Side-chain replacements in a nanobody against a Rhizobium Xre-like protein

The starting design was a 119-residue nanobody (VHH) directed at an antitoxin Xre-like helix-turn-helix domain-containing protein from Rhizobium, of which the sequence here may be a single domain. All structures and binding effects described below were predicted by computer, and none was measured in a laboratory.

Target sequence: MDPIPSIVLKIAREFLGLSQDQIAILLGIARSTVQRIERGDDVAEPYVSVVRRFYEDQGIQFLTPADGEGWGLRNTNLVSGRTALNTLANIPRSKRAKPLPTDQS

Starting nanobody: QVQLVESGGGLVQAGGSLRLSCTASGRTSDIVSMAWFRQAPGKEREFLATVNLVADSTYYMDSVKGRFTISRDKGKNTVYLQMDSLKPEDTAVYYCTAFRLGRRSVLYWGQGTQVTVSS

In silico complex, binder last:
Amino acid sequence: MDPIPSIVLKIAREFLGLSQDQIAILLGIARSTVQRIERGDDVAEPYVSVVRRFYEDQGIQFLTPADGEGWGLRNTNLVSGRTALNTLANIPRSKRAKPLPTDQS
Amino acid sequence: QVQLVESGGGLVQAGGSLRLSCTASGRTSDIVSMAWFRQAPGKEREFLATVNLVADSTYYMDSVKGRFTISRDKGKNTVYLQMDSLKPEDTAVYYCTAFRLGRRSVLYWGQGTQVTVSS
Repeated sequence: MDPIPSIVLKIAREFLGLSQDQIAILLGIARSTVQRIERGDDVAEPYVSVVRRFYEDQGIQFLTPADGEGWGLRNTNLVSGRTALNTLANIPRSKRAKPLPTDQS
Repeated sequence: QVQLVESGGGLVQAGGSLRLSCTASGRTSDIVSMAWFRQAPGKEREFLATVNLVADSTYYMDSVKGRFTISRDKGKNTVYLQMDSLKPEDTAVYYCTAFRLGRRSVLYWGQGTQVTVSS
């Protein structure tokens, strides 16, 4: 099957509001591997499959080319989209962490 | 439902070593990664290391790379954190996590185990 373009995978992550470090931490994948996937570098299939499945489980629907249209995607998180991301948004990151809207004061 | 049990914490002198373990039980078939975090008194929790259970890849925070090693035992849904060259600043509660993929992916946390490194 045609592989999902690297830019579409990058957009999926950004559409979910996730950093590359968050993906790396959650999936147990080196940050450099996430970067290589998003650049379109050759990366072993288990890594690409895990990332794609993660996005699909979070509500991303990939749309394959059809009827003269190219690749697309849809974020199917509806009503409480924030609910699907709550656990992920609370992952602490020492280097890139901006405080979530919590005890800032 | 996934339950995580950490063990192996304790008191150790600076320069020493400690090996933490964490065993996952319950609905473990869709766990894709397990990780270690720690929280020192008065500080935010910080990520240390993670391992992907499908691809066996690992990722470390720079500050512990070379001193800490994450590994796993496939037969027991168990991950380990080998901590070498321990320093007093490594004193913290150490937490294990497991990330389960699914329709609503969930990050599970253990109760934590205390590690105290004396001067």

Residues are numbered sequentially along each chain, not by an antibody scheme. The nanobody sat across a helix end and the following loop, target residues Ala24 to Ala30. Its Ser33 (CDR1) and Thr50, Asn52 and Ser57 (CDR2) hydrogen-bonded to the backbone there, while its Asp30 formed a salt bridge with target Arg53. In CDR3, Phe99 and Leu101 lay against a largely hydrophobic patch around target Phe54, and framework Phe37 and Phe47 rested on target Pro92 and Ile25. Each round applied replacements to the nanobody's best version so far, called the baseline.

Round 1. With S57G/T58Y/L101I/S105K, the nanobody was predicted to bind more weakly, and the baseline stayed. Its Ser57 had bonded to the backbone of target Gly28, Thr58 had grazed the same loop, Leu101 had leaned on target Arg53 and Phe54, and Ser105 had bonded to target Gln58. The variant could not be placed reliably, so its contacts were unknown and no single replacement could be blamed.

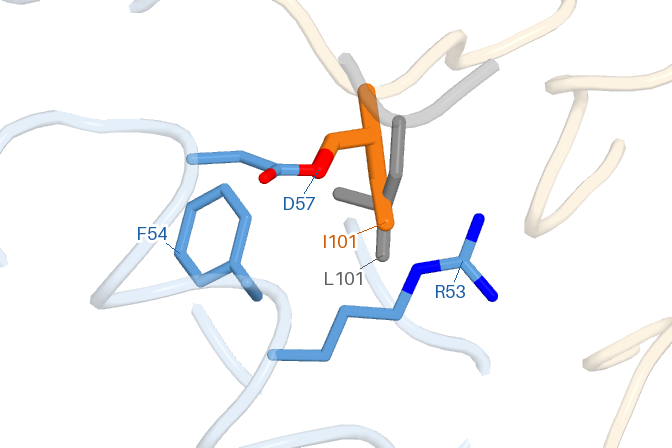
L101I beside target Arg53, Phe54 and Asp57, with the old side chain in gray, the new one in orange and the target's residues in blue. These views use one predicted model apiece and draw its polar contacts as dashes; the text counts only contacts that most of the models share.

Round 2. S33V made binding far less likely, by the model, and was discarded. Ser33 in CDR1 had hydrogen-bonded to the backbone of target Leu26 while resting against Leu27. No dependable pose emerged with valine, which has no hydroxyl and probably could not satisfy that backbone group.

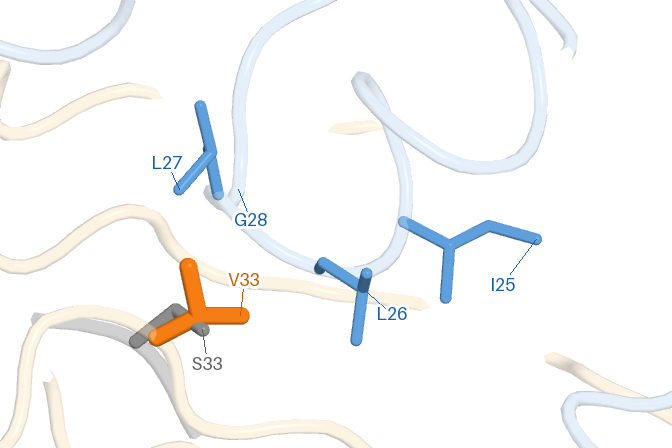
S33V laid onto the earlier pose, near target Ile25 to Gly28.

Round 3. L101F weakened predicted binding and was not kept. The CDR3 leucine had fitted against target Arg53 and Phe54. Phenylalanine is also hydrophobic, but its rigid ring may have been hard to accommodate in this setting; the pose was too uncertain to tell.

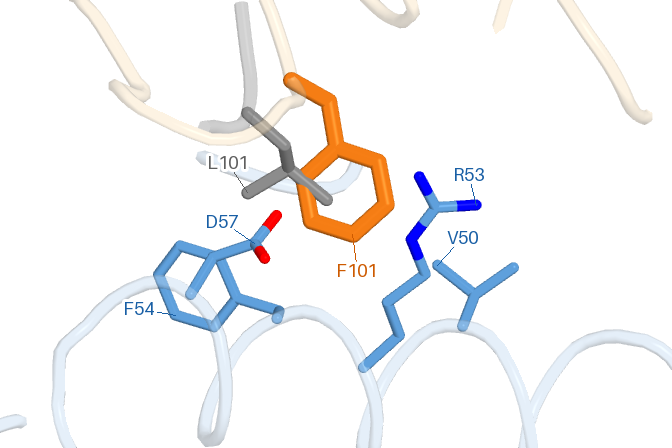
L101F with target Val50, Arg53, Phe54 and Asp57.

Round 4. D30T/S33K/S57F/L101Q was predicted to bind much more weakly, leaving the baseline unchanged. The replacements removed the charge that had paired with target Arg53, the hydroxyls that had bonded to the backbone of target Leu26 and Gly28, and the leucine beside target Phe54. Any of these losses could have mattered, and the model offered no trustworthy arrangement to distinguish them.

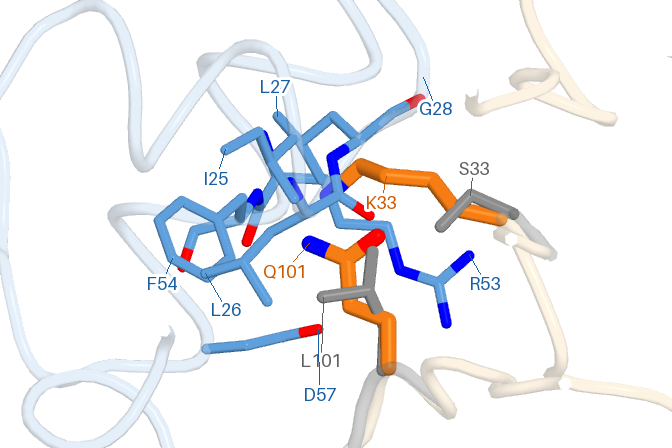
S33K and L101Q superimposed on the earlier pose, with target Ile25 to Gly28, Arg53, Phe54 and Asp57.

Round 5. S33G left the nanobody far less likely to bind, by the model, and was dropped. Its position on the target became uncertain. Glycine cannot crowd a neighbor, so the result suggested that smallness was not enough: serine's bond to target Leu26 and its fit against Leu27 probably contributed directly.

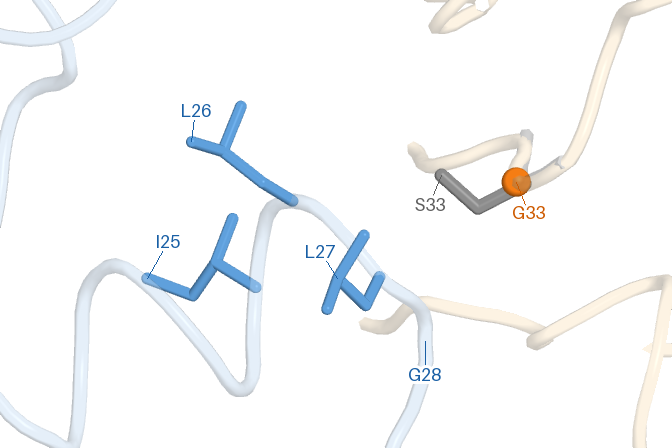
S33G placed on the earlier pose, beside target Ile25 to Gly28.

Round 6. For T50N/S57R/T58Y/S105F, the prediction was weaker binding, and the baseline held. The nanobody's Thr50, Ser57 and Ser105 had bonded to the backbone of target Ile25, the backbone of Gly28 and to Gln58, respectively, while its Thr58 made only slight contact. Larger side chains may have spoiled these short-range bonds, although no credible pose was available to show it.

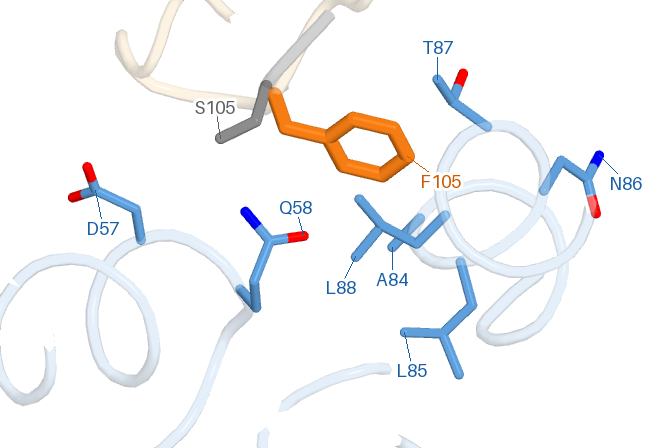
S105F overlaid on the earlier pose, near target Asp57, Gln58 and Ala84 to Leu88.

Round 7. L107F lowered the modelled likelihood of binding and was set aside. Leu107 in CDR3 had nestled against target Ile91. The model could not settle the variant on the target; a flat ring may have matched that branched side chain less well than leucine did.

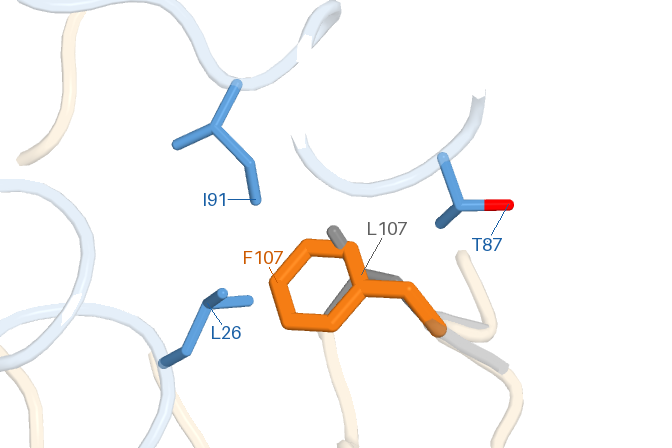
L107F laid onto the earlier pose, with target Leu26, Thr87 and Ile91.

Round 8. A55G was predicted to bind more tightly and became the baseline. Ala55 in CDR2 had pressed against target Tyr47, whereas the glycine hydrogen-bonded to that tyrosine through its own backbone. Nearby, nanobody Asn52 gained packing on Tyr47, and Ser57 gained a backbone bond to Tyr47 and a bond to the backbone of target Ala30. Losing the methyl group apparently let the loop settle closer around the tyrosine.

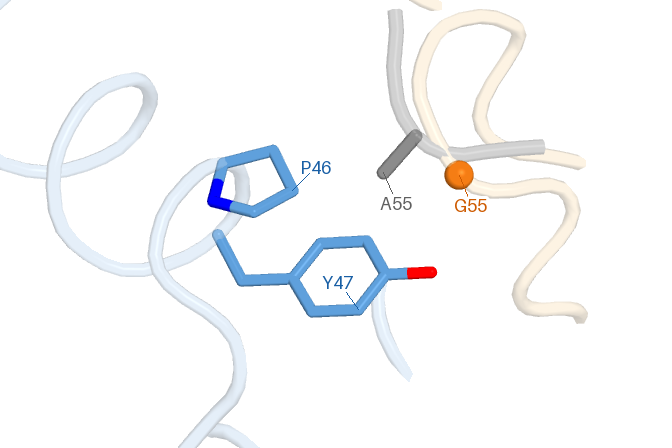
A55G next to target Pro46 and Tyr47.

Round 9. S57G left predicted binding about the same, so the baseline retained serine. Glycine gave up the bond to the backbone of target Ala30 and the packing on target Tyr47, but preserved its own backbone bond to Tyr47. In this background, the main chain at position 57 seemed to matter more than the side chain.

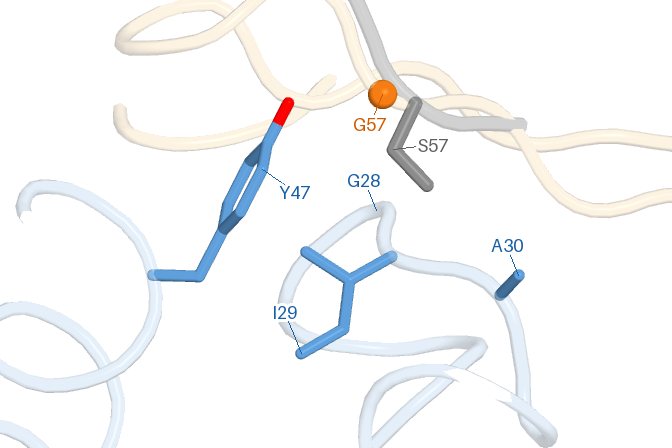
S57G with target Gly28, Ile29, Ala30 and Tyr47.

Round 10. With R104L, binding became more likely, by the model, and leucine was carried forward. Arg104 in CDR3 had no persistent contact with the target, and the leucine only brushed target Thr87, while nanobody Ser57 lost its bond to target Ala30. The contacts did not explain the gain.

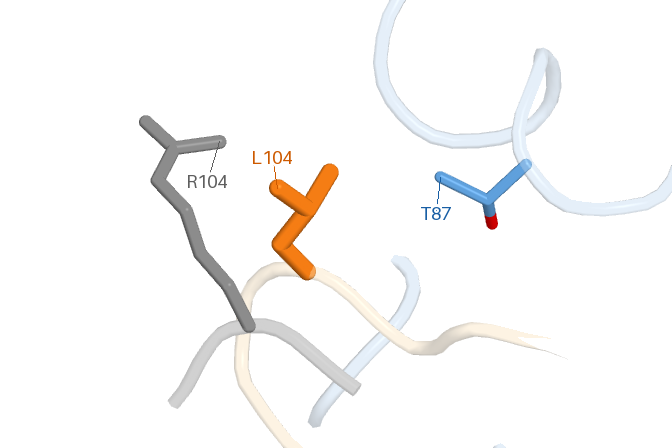
R104L near target Thr87.

Round 11. S33I was predicted to bind far more weakly and was rejected. Isoleucine removed the hydroxyl that had reached the backbone of target Leu26, and the complex could no longer be modelled with confidence. Together with valine and glycine, it suggested that neither extra hydrophobic surface nor extra room could make up for serine's bond.

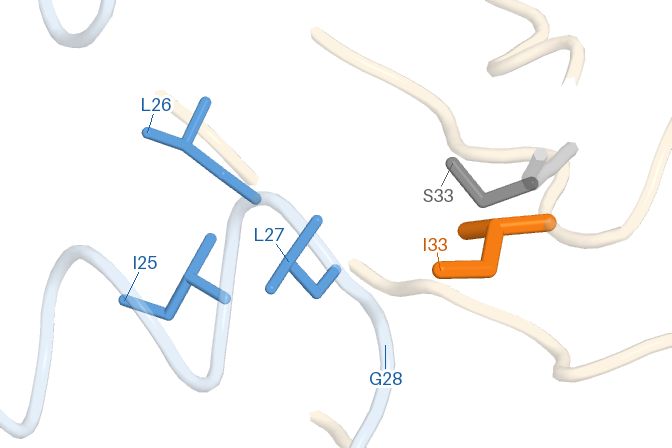
S33I beside target Ile25, Leu26, Leu27 and Gly28.

Round 12. F99L gave weaker predicted binding, and phenylalanine stayed. The CDR3 ring had covered target Leu26, Leu27 and Phe54, but leucine reached only Leu26 and Phe54. Although nanobody Tyr59 picked up a contact with target Lys95, the smaller side chain at 99 probably left the hydrophobic patch underfilled.

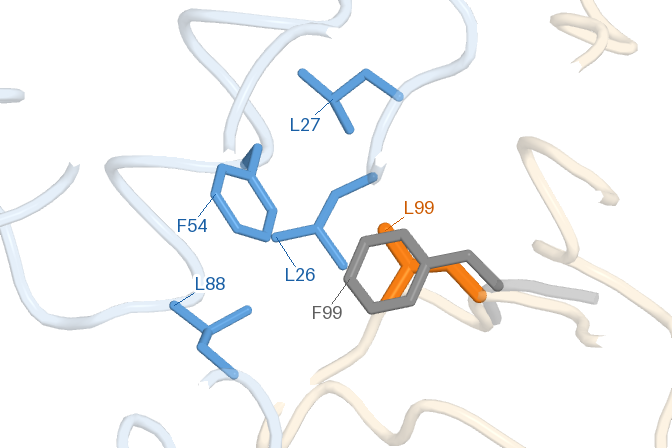
F99L with target Leu26, Leu27, Phe54 and Leu88.

Round 13. N52Q/Y59I/F99L/S105V was much less likely to bind, by the model, and was not adopted. Nanobody Asn52 had bonded to the backbone of target Leu27 and Gly28, Tyr59 to target Asp21, and Ser105 to target Gln58. No convincing pose remained. F99L had been unfavorable alone, and lengthening the amide at 52 or removing the hydroxyls may have added to the cost.

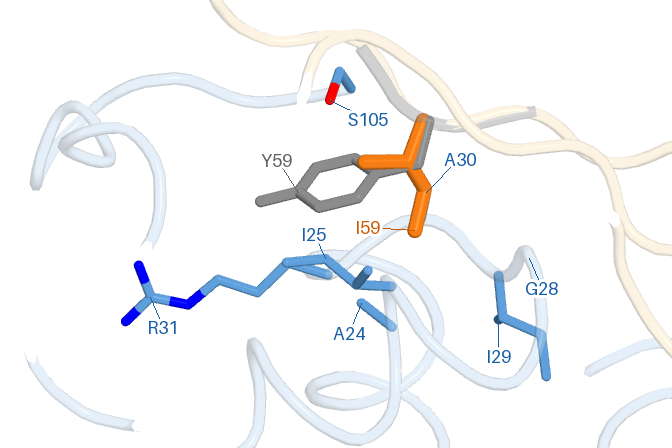
Y59I superimposed on the earlier pose, near target Ala24, Ile25 and Gly28 to Arg31.

Round 14. S33N/V51T/Y59P/G102S sharply weakened predicted binding, and the baseline stood. Besides Ser33 and Tyr59, it altered Val51, which had skimmed target Gly28, and Gly102, whose backbone had bonded to target Asp57. The variant's placement was unreliable. Asparagine may have been too long for serine's site, and proline may have distorted the CDR2 strand, but neither effect was isolated.

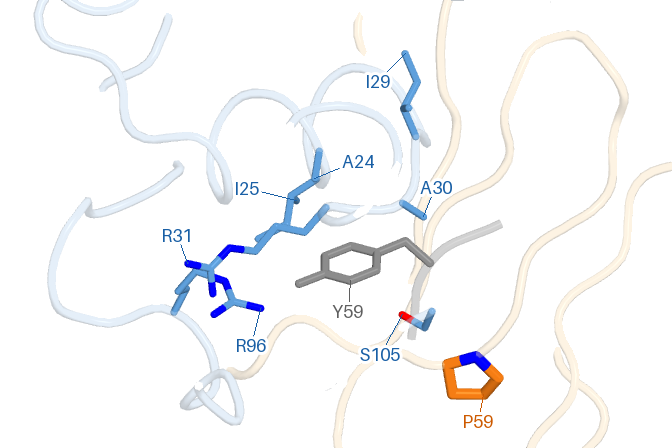
Y59P placed on the earlier pose, with target Ala24, Ile25, Ile29, Ala30 and Arg31.

Round 15. Y59V/F99Y/L101F/L104Y was predicted to bind more tightly, and the whole set entered the baseline. The pose shifted. Val59 gave up tyrosine's bond to target Asp21 and lay against target Ala24, Gly28 and Ile29. Tyr99 preserved the ring's packing on target Leu26, Leu27 and Phe54 and added a hydrogen bond to Gln58. Phe101 sat on target Val50 and Arg53 rather than Arg53 and Phe54. Tyr104 went from leucine's glancing contact to a backbone-to-backbone bond with target Asp57 and packing on Gln58 and Gly59. Elsewhere, nanobody Phe47 reached target Lys95, Ser57 added a bond to target Tyr47, and Ser105 now bonded to target Gln58 through its backbone. Nanobody Asp30 lost its salt bridge, and Asn52 its backbone bond with target Gly28. Closer CDR3 engagement plausibly outweighed these losses, but the credit belonged to the combination, especially since L101F alone had been unfavorable in round 3.

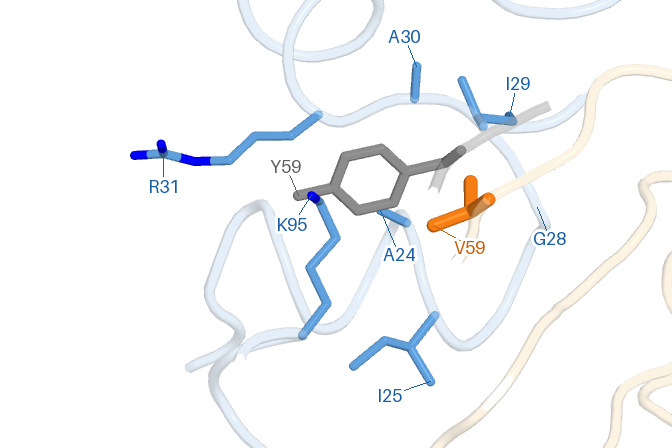
Y59V with target Ala24, Ile25, Gly28 to Arg31 and Lys95.

Round 16. G55D/F101A/G102S/V106K made binding far less likely, by the model, and was discarded. The two nanobody glycines had made backbone bonds to target Tyr47 and Asp57, Phe101 had covered target Val50 and Arg53, and Val106 had touched target Ala84. The model found no secure fit. Crowding at the glycines, lost ring packing and a charge in place of valine were all possible causes.

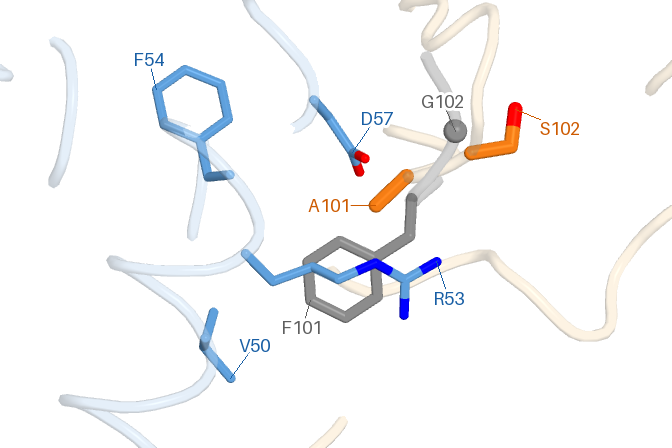
F101A and G102S overlaid on the earlier pose, beside target Val50, Arg53, Phe54 and Asp57.

Round 17. Predicted binding was much weaker with N52E/G55D/V59Y/R103S, so the baseline remained. The nanobody's Val59 had packed on target Ala24, Gly28 and Ile29, and its Arg103 had only grazed target Asp57. The acidic replacements fell where Asn52 had bonded to the backbone of target Leu27 and Gly55 to target Tyr47. A carboxylate cannot donate a hydrogen bond as asparagine's amide does, but with the pose unresolved this was only one possible explanation.

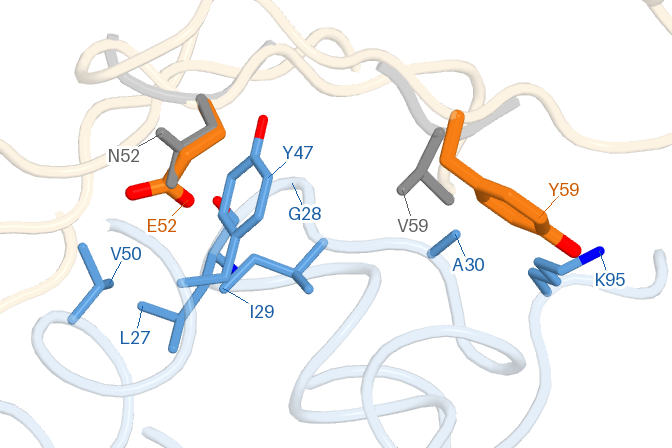
N52E and V59Y laid onto the earlier pose, with target Leu27 to Ala30, Tyr47, Val50 and Lys95.

Round 18. V32I/V59I/R103K/V106W was predicted to bind more weakly and was not kept. Nanobody positions 32 and 103 remained marginal, near target Val50 and Asp57. Ile59 retained valine's contacts and extended to target Ala30 and Lys95, Trp106 lay on target Thr87 instead of Ala84, and nanobody Phe47 gained target Pro92. These contacts did not account for the decline, and broader contact did not guarantee a better prediction.

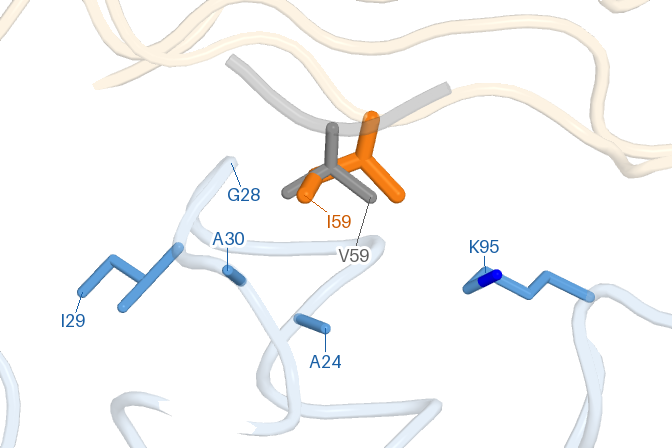
V59I with target Ala24, Gly28, Ile29, Ala30 and Lys95.

The best design overall was the baseline from round 15, which differed from the start by A55G/Y59V/F99Y/L101F/R104Y. It was predicted to bind far more tightly than the starting nanobody, and its interface was modelled with confidence.

Final nanobody: QVQLVESGGGLVQAGGSLRLSCTASGRTSDIVSMAWFRQAPGKEREFLATVNLVGDSTVYMDSVKGRFTISRDKGKNTVYLQMDSLKPEDTAVYYCTAYRFGRYSVLYWGQGTQVTVSS

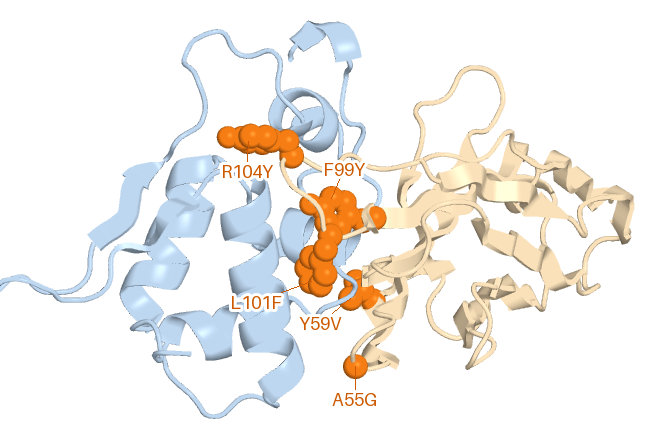
The whole final complex, with the target in pale blue, the nanobody in pale orange and the side chains that differ from the start as orange spheres.

Against this target, the predictions favored short polar side chains facing the backbone of target Ile25 to Gly28. Serine at nanobody position 33 had the clearest support, since every single replacement there was strongly unfavorable. Thr50 and Asn52 bonded to the same stretch, though they were changed only in combinations. Beside target Tyr47, glycine was preferred to alanine at nanobody position 55, while either serine or glycine served at 57.

The patch of target Leu26, Leu27 and Phe54 favored an aromatic ring at nanobody position 99. Tyr99, Phe101, Tyr104 and Val59 were favored as a set, with the backbone of Gly102, Tyr104 and Ser105 bonding to target Asp57 and Gln58. Leucine was preferred to phenylalanine at nanobody position 107, against target Ile91. Framework residues completed the final interface, including Phe37 on target Pro92 and Asp62 in a salt bridge with target Lys95, but were not varied. The predictions argued against replacing Ser33, shrinking the ring at 99 or introducing Phe101 alone into the starting design. More tentatively, because the evidence came from combinations, they disfavored acidic side chains at nanobody positions 52 and 55 and the loss of Gly102.